Researcher: The target is a CoA-binding domain-containing protein from Smittium, possibly just one domain of it: MSNPSQVAFLSRKVFGVAGASVDVSKYGNRVLKFYKSHNRNVIPINPKEKTIEDLEVVKTVPELVEMANVKYHVEPSQIALSIVTPPRVSEQILHDAAKAGIKQVWMQPGSEPANWQELSLTLGLDSVGGGPCVLMT

The starting design is a 70-residue minibinder: GLSPRQRAILRQAAYRARLVRQGRRQSGLSDAELADIVKDMLANQFADFDDPEELAQEAWNEIAREVLGE

The two are predicted to dock like this:
Amino acid sequence: MSNPSQVAFLSRKVFGVAGASVDVSKYGNRVLKFYKSHNRNVIPINPKEKTIEDLEVVKTVPELVEMANVKYHVEPSQIALSIVTPPRVSEQILHDAAKAGIKQVWMQPGSEPANWQELSLTLGLDSVGGGPCVLMT
Amino acid sequence: GLSPRQRAILRQAAYRARLVRQGRRQSGLSDAELADIVKDMLANQFADFDDPEELAQEAWNEIAREVLGE
């Protein structure tokens, strides 16, 4: 059985992918395709691209929240955020997620800032990190 | 070769890569897919160094045999 944070994460209604990429060899592309292939509502976050894997792309966590509401009619508490970014970028994304009311985050292996557990507690986030990979679920 | 700081990153990445490999049978990832994931994980860990993707490939070359079970 998966740990409770993984269960809570996977039970959300809309999934954001921070670090989504058009490059099929990149982890962020594979995570995005994972959600698509499992018929999950997914929104890529990328600062430059307009479209990734035929999905409309948003640039920021606030834009993710707006699109989740407009397109899927969900509130921030029903958004789960996969994070596949360098640790410094991930740290900012954790702050942005907390500010936006997102509670469920999954930092893929290699994306965790050193203090991710303490930071998650301080920000009130229910975080997965330290090794688990969503592709293994 | 890798600096001492880069080596510490590599040791952690190798540990995490073995955890991913242990789950591989359940996930259906090919060797090529696992290699891509591990290199991208390393590149994220190397983001503050020059040429993170090149460092990730160099580091992967050092651990590939261990991770793939060769």

How does it sit?

Modeller: Every structure and outcome here is computed, with nothing measured. The binder's second helix does most of the touching. Its Glu33, Asp36 and Asp40 pair with the target's Arg30 and Lys26, while Met41, Asn44 and Gln45 lie against the target loops carrying Thr85, Pro86, Pro109 and Gly110. Just beyond, binder Asp48 pairs with target Arg88. The first helix reaches the target's Glu112 and Met136.

Researcher: If we mutate glutamine 45 to histidine, does the binder hold on differently?

Modeller: Yes, it is predicted to lose hold. Gln45 hydrogen-bonds to the backbone of target Gly110, whereas the mutant has no reliable placement. Perhaps this interface cannot spare that bond. The starting design remains the baseline.

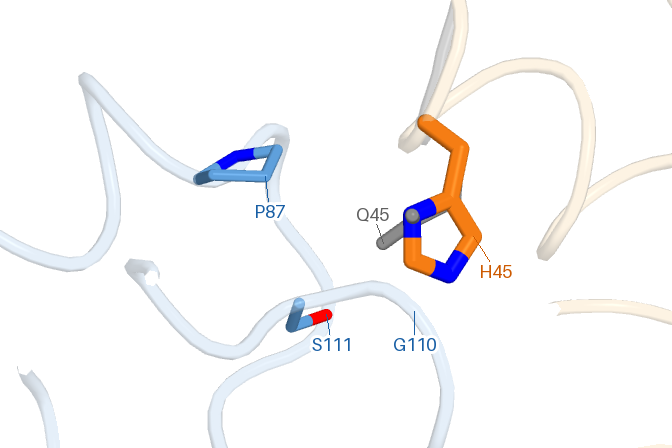
Glutamine 45 to histidine near target Pro87, Gly110 and Ser111, with old side chains gray, new ones orange and target residues blue. Each close-up shows one of several predicted models, with close polar atoms joined by dashes; the description keeps to bonds found in a majority of the models.

Researcher: Do glycine 23 to tyrosine and leucine 29 to lysine together leave the target bound more firmly?

Modeller: Yes, more firmly in the prediction, and both carry forward. In the first helix, Gly23 only grazes target Met136, but Tyr23 covers Cys133 and Met136 and hydrogen-bonds to Gly131's backbone. In the following loop, Lys29 keeps leucine's contact with target Met136 and adds Leu135. Burying this nonpolar patch may outweigh a lost salt bridge to target Glu112, though neither mutation can take sole credit.

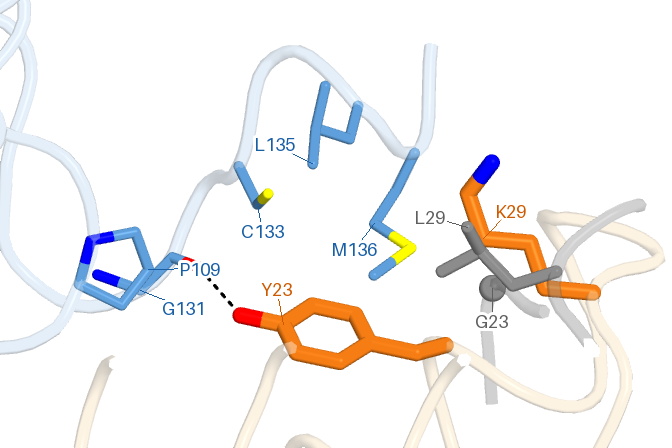
Glycine 23 to tyrosine and leucine 29 to lysine, by target Gly131, Cys133, Leu135 and Met136.

Researcher: On this baseline, should I expect glutamine 45 to histidine to boost binding?

Modeller: Yes, a boost is predicted, and His45 stays. Gln45 now rests against target Gly110 without its hydrogen bond, so there may be less to lose. Histidine only brushes Gly110, leaving the gain itself unexplained. The same mutation can fare differently in different backgrounds.

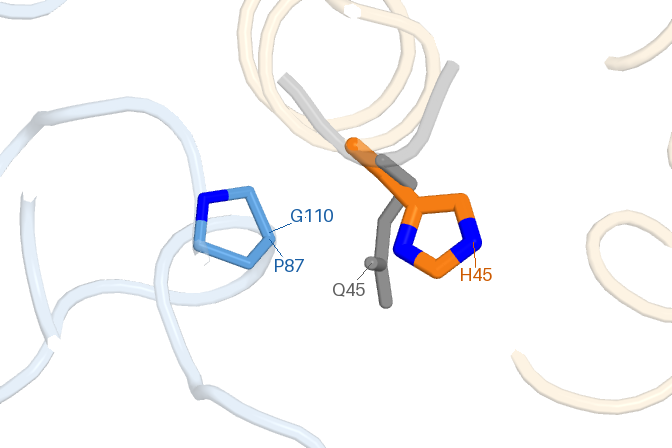
Glutamine 45 to histidine beside target Pro87 and Gly110.

Researcher: Does tyrosine 23 to proline change the binder's hold?

Modeller: Yes, the predicted hold is far weaker, with no dependable docking. Proline gives up the ring over target Cys133 and Met136 and the bond to Gly131, and probably distorts the helix too.

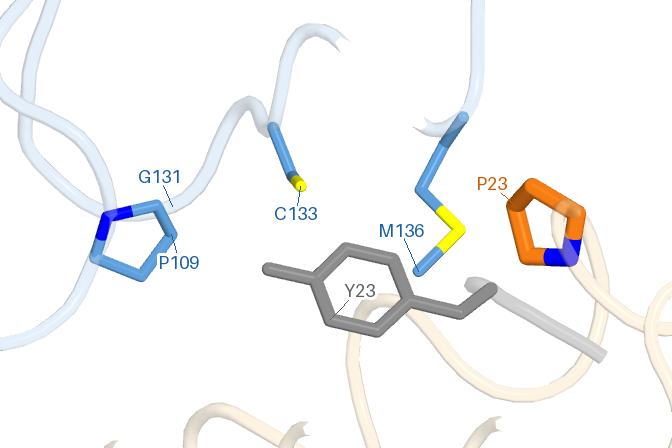
Tyrosine 23 to proline, overlaid on the baseline's pose near target Gly131, Cys133 and Met136.

Researcher: Is the target bound more firmly with valine 20 to phenylalanine?

Modeller: Yes, far more firmly as modelled, so Phe20 joins the baseline. Neither side chain steadily touches the target from this first-helix position. Elsewhere, binder Asp48 gains a hydrogen bond to target Arg88's backbone, and binder Glu53 loses its salt bridge to Lys26. That hardly explains so large a gain; the ring might brace the binder's own fold.

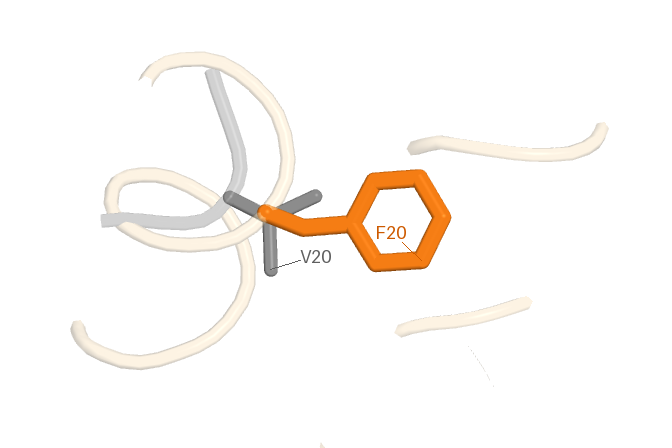
Valine 20 to phenylalanine, with no target residue near enough to draw.

Researcher: Should tyrosine 23 to threonine with aspartate 48 to glutamine boost binding?

Modeller: No, expect a steep decline, with no trustworthy placement. Threonine is probably too short to cover target Cys133 and Met136, and neutral glutamine cannot keep Asp48's salt bridge with target Arg88. Either loss could be responsible.

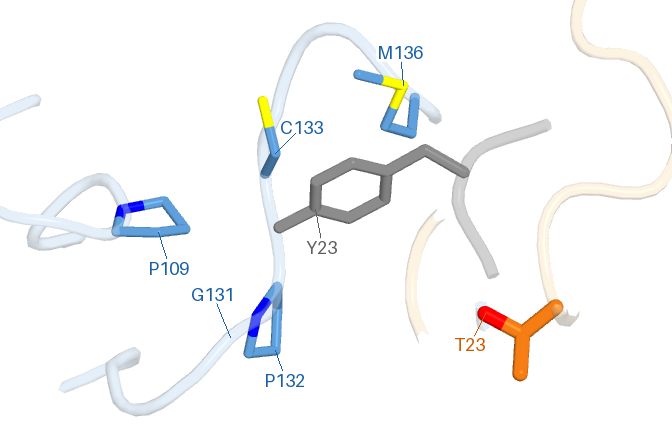
Tyrosine 23 to threonine, overlaid on the baseline's pose near target Gly131, Cys133 and Met136.

Researcher: With glutamate 33 to leucine and aspartate 36 to asparagine, does the hold differ?

Modeller: Yes, it loosens in the prediction. Both second-helix acids form salt bridges with target Arg30. Leu33 merely leans against it and Asn36 scarcely reaches it, suggesting that this arginine wants a negative partner.

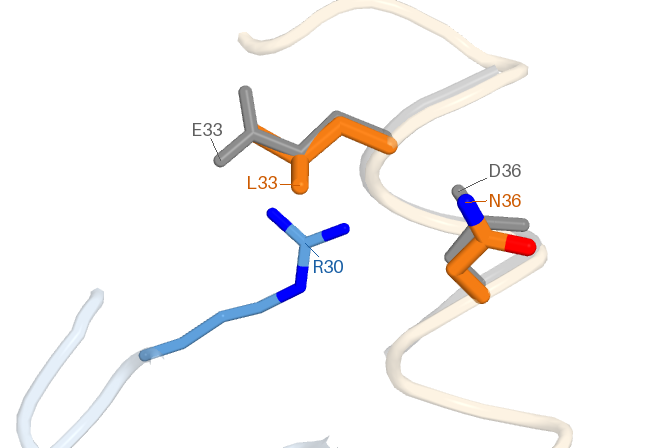
Glutamate 33 to leucine and aspartate 36 to asparagine beside target Arg30.

Researcher: Does alanine 47 to serine bind the target more firmly?

Modeller: No, less firmly as computed. Both residues meet target Pro86 from the end of the second helix, and a hydroxyl may suit that nonpolar ring poorly. Binder Asn44 gains a hydrogen bond to target Ser111, but binder Glu33 loses its bridge to Arg30.

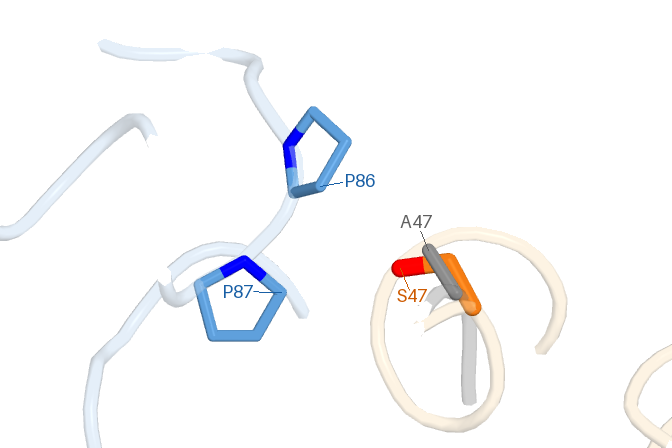
Alanine 47 to serine beside target Pro86 and Pro87.

Researcher: Can I expect a boost from arginine 16 to phenylalanine?

Modeller: Yes, one is predicted, and Phe16 is kept. From the first helix, Arg16 only skims target Pro109 and Gly110, while phenylalanine settles against both. A flat ring plausibly suits this uncharged surface. Binder Leu19 also reaches Pro109, and binder Tyr15 trades a hydrogen bond with target Gly130 for one with Glu112.

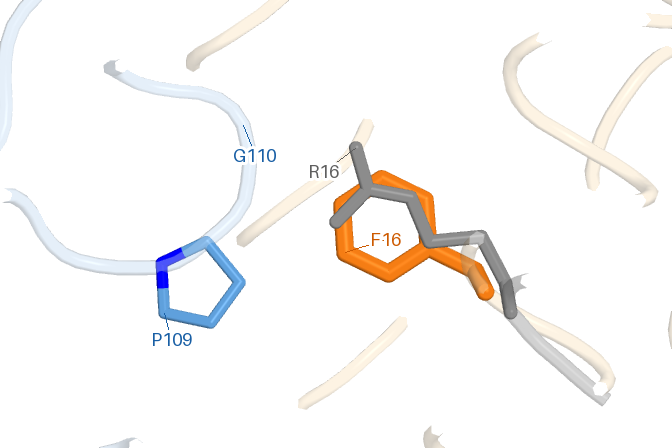
Arginine 16 to phenylalanine by target Pro109 and Gly110.

Researcher: If we swap tyrosine 23 to tryptophan, does the hold change?

Modeller: Not really; the prediction is much the same, and Tyr23 stays. Tryptophan still covers target Cys133 and Met136, losing the bond to Gly131 but adding Pro109. A large aromatic ring seems to be what counts.

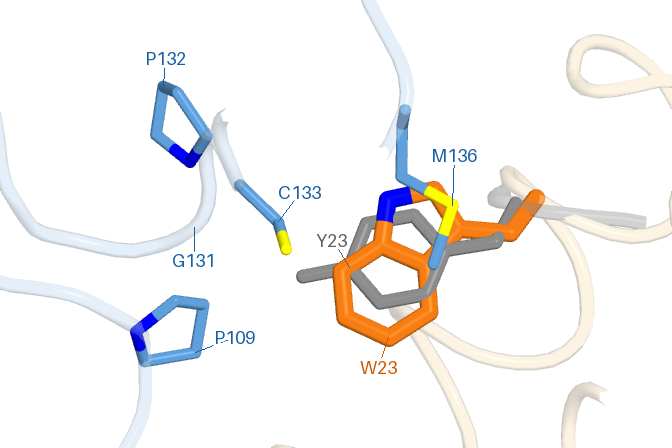
Tyrosine 23 to tryptophan near target Pro109, Gly131, Cys133 and Met136.

Researcher: Does aspartate 40 to alanine leave the target more firmly bound?

Modeller: Yes, more firmly by prediction, making this the baseline. Ala40 keeps aspartate's contact with target Tyr27 but gives up a salt bridge to Arg30, which binder Asp36 takes up. Binder Asn44 also reaches Tyr27. A small, helix-favoring residue may sit more comfortably against that ring than a charged one.

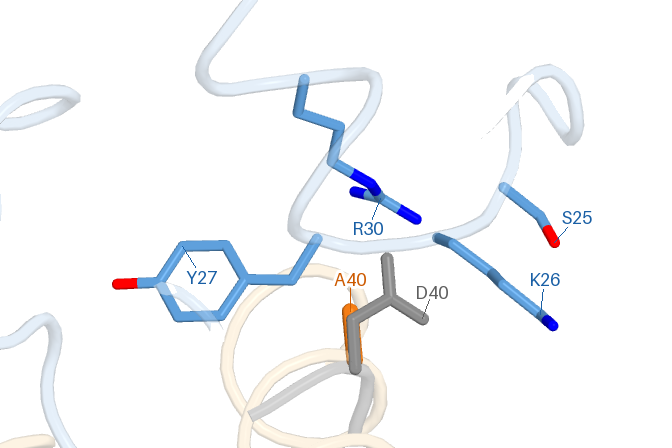
Aspartate 40 to alanine near target Lys26, Tyr27 and Arg30.

Researcher: Should alanine 47 to glycine boost binding?

Modeller: No, expect no real change, so Ala47 remains. Both residues now only graze target Pro86, so the methyl group apparently contributes little.

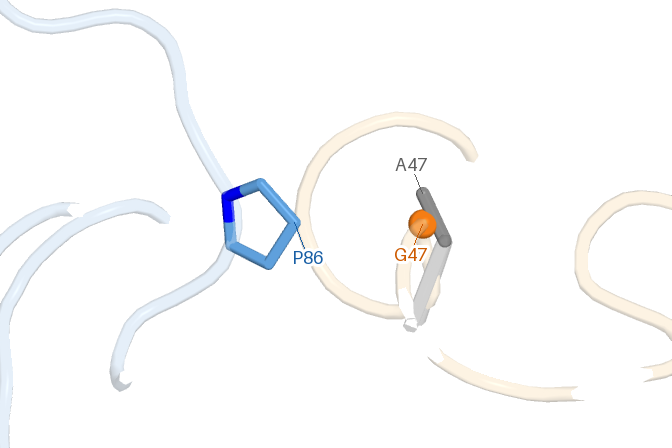
Alanine 47 to glycine beside target Pro86.

Researcher: Does the binder hold on differently with leucine 19 to alanine?

Modeller: Not really, as modelled, and Leu19 stays. Alanine loses leucine's contacts with target Pro109 and Gly131, but binder Tyr15 reaches Pro109, perhaps compensating.

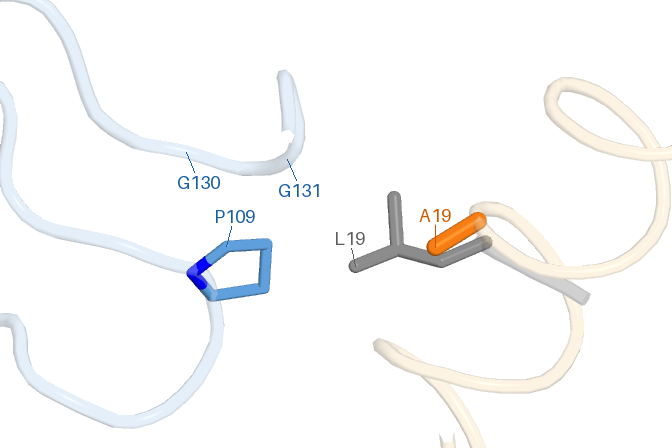
Leucine 19 to alanine near target Pro109, Gly130 and Gly131.

Researcher: Is binding firmer with leucine 34 to phenylalanine?

Modeller: No, it is predicted to be far weaker, with no convincing arrangement. Leu34 nestles against target Met136 from the second helix. A wider, rigid ring may crowd that spot or the binder's own core.

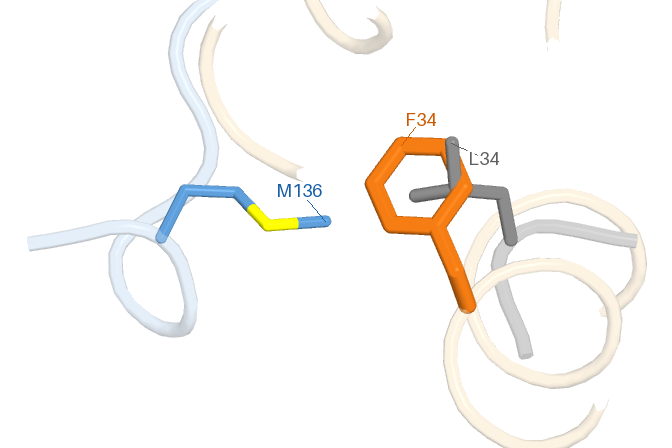
Leucine 34 to phenylalanine beside target Met136.

Researcher: Would you expect methionine 41 to lysine to boost binding?

Modeller: No, expect a large decline, and the mutant's placement is uncertain. Met41 sits mid-interface among target Tyr27, Pro109 and Cys133. Lysine would probably bury an unpaired charge in those largely nonpolar surroundings.

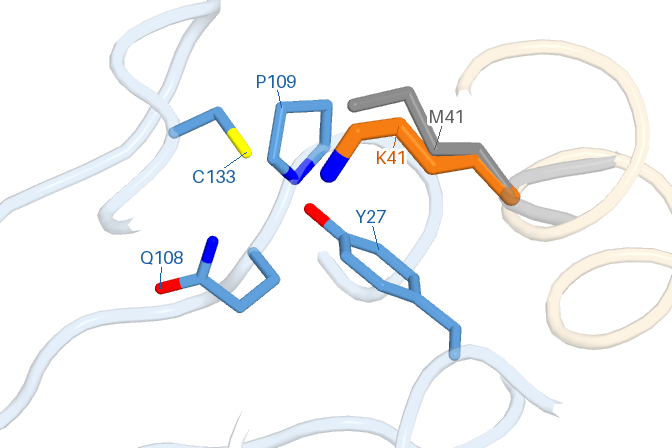
Methionine 41 to lysine, overlaid on the baseline's pose near target Tyr27, Pro109 and Cys133.

Researcher: Does leucine 19 to tyrosine alter the hold?

Modeller: Yes, the computed hold weakens. Tyrosine keeps target Pro109 but trades Gly131 for Cys133 and Met136, while binder Tyr15 loses its snug contact with target Glu112. Since alanine is tolerated here, the trouble may be extra bulk intruding on the patch that binder Tyr23 covers.

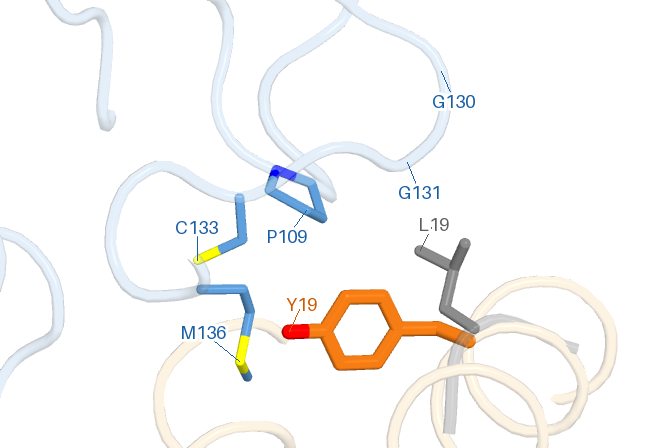
Leucine 19 to tyrosine near target Pro109, Gly131, Cys133 and Met136.

Researcher: Do serine 27 to lysine and asparagine 44 to lysine give firmer binding?

Modeller: No, far less firm in the prediction, with no reliable docking. Ser27, ending the first helix, only brushes target Met136. Asn44 fits against target Tyr27, Val84 and Thr85, hydrogen-bonding to Thr85's backbone and to Ser111. Losing that fit is the likelier cause, though the pair cannot be separated.

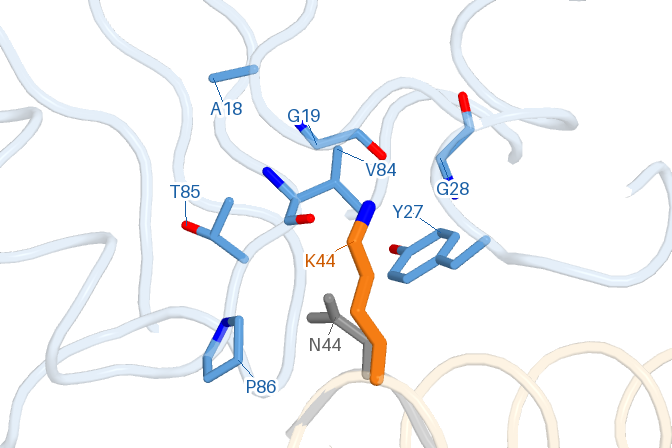
Asparagine 44 to lysine, overlaid on the baseline's pose near target Tyr27, Val84 and Thr85.

Researcher: Should I expect a boost from glutamate 62 to alanine?

Modeller: No, expect about the same, so Glu62 stays. Neither residue steadily touches the target from the third helix. Binder Asp48 loses its salt bridge to target Arg88, without evident cost.

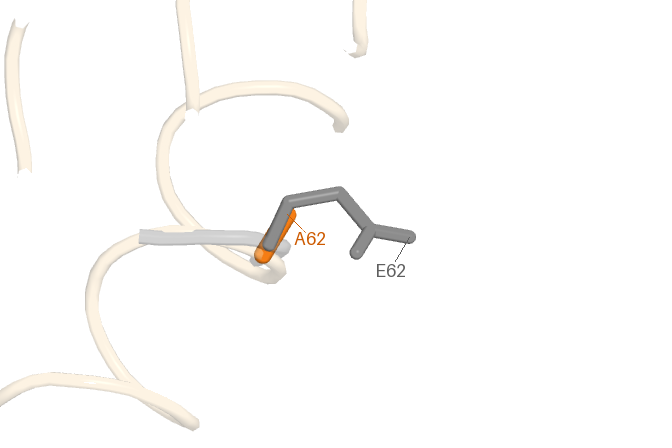
Glutamate 62 to alanine, with no target residue near enough to draw.

Researcher: Which design comes out best?

Modeller: The one carrying Phe16, Phe20, Tyr23, Lys29, Ala40 and His45. It is predicted to bind far better than the start, with a confidently placed interface: GLSPRQRAILRQAAYFARLFRQYRRQSGKSDAELADIVKAMLANHFADFDDPEELAQEAWNEIAREVLGE

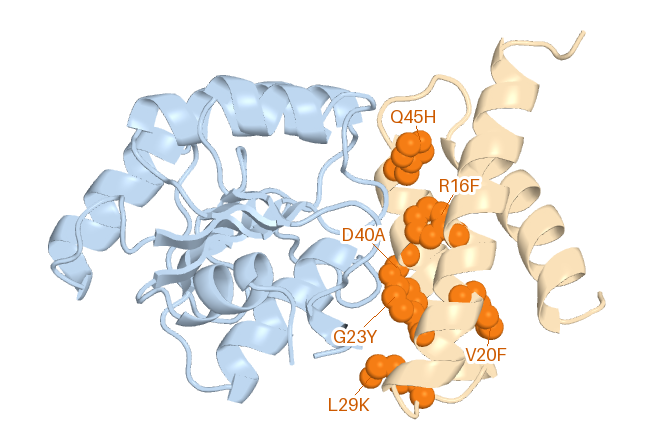
The final complex, with the target pale blue, the binder pale orange and side chains that differ from the start as orange spheres.

Researcher: What does this target want from a binder?

Modeller: The predictions favor nonpolar cover for the target's Pro109, Gly110, Cys133 and Met136: aromatic rings at binder positions 16 and 23, leucine at 34 and methionine at 41. They also favor alanine at 40 against target Tyr27, and phenylalanine at 20, apparently acting indirectly.

Around that center, the favored design places binder Tyr15 against target Glu112, Asn44 against Thr85 and Ser111, and Asp36 and Asp48 opposite Arg30 and Arg88. Binder His45 ends up hydrogen-bonded to target Gly110's backbone, though its benefit depends on the background.

The predictions disfavor proline at 23, bulky rings at 19 or 34, lysine at 41, serine at 47, and removing the acids at 33 and 36 together. Threonine at 23, glutamine at 48 and lysine at 27 or 44 are also suspect, though each appears only alongside another mutation.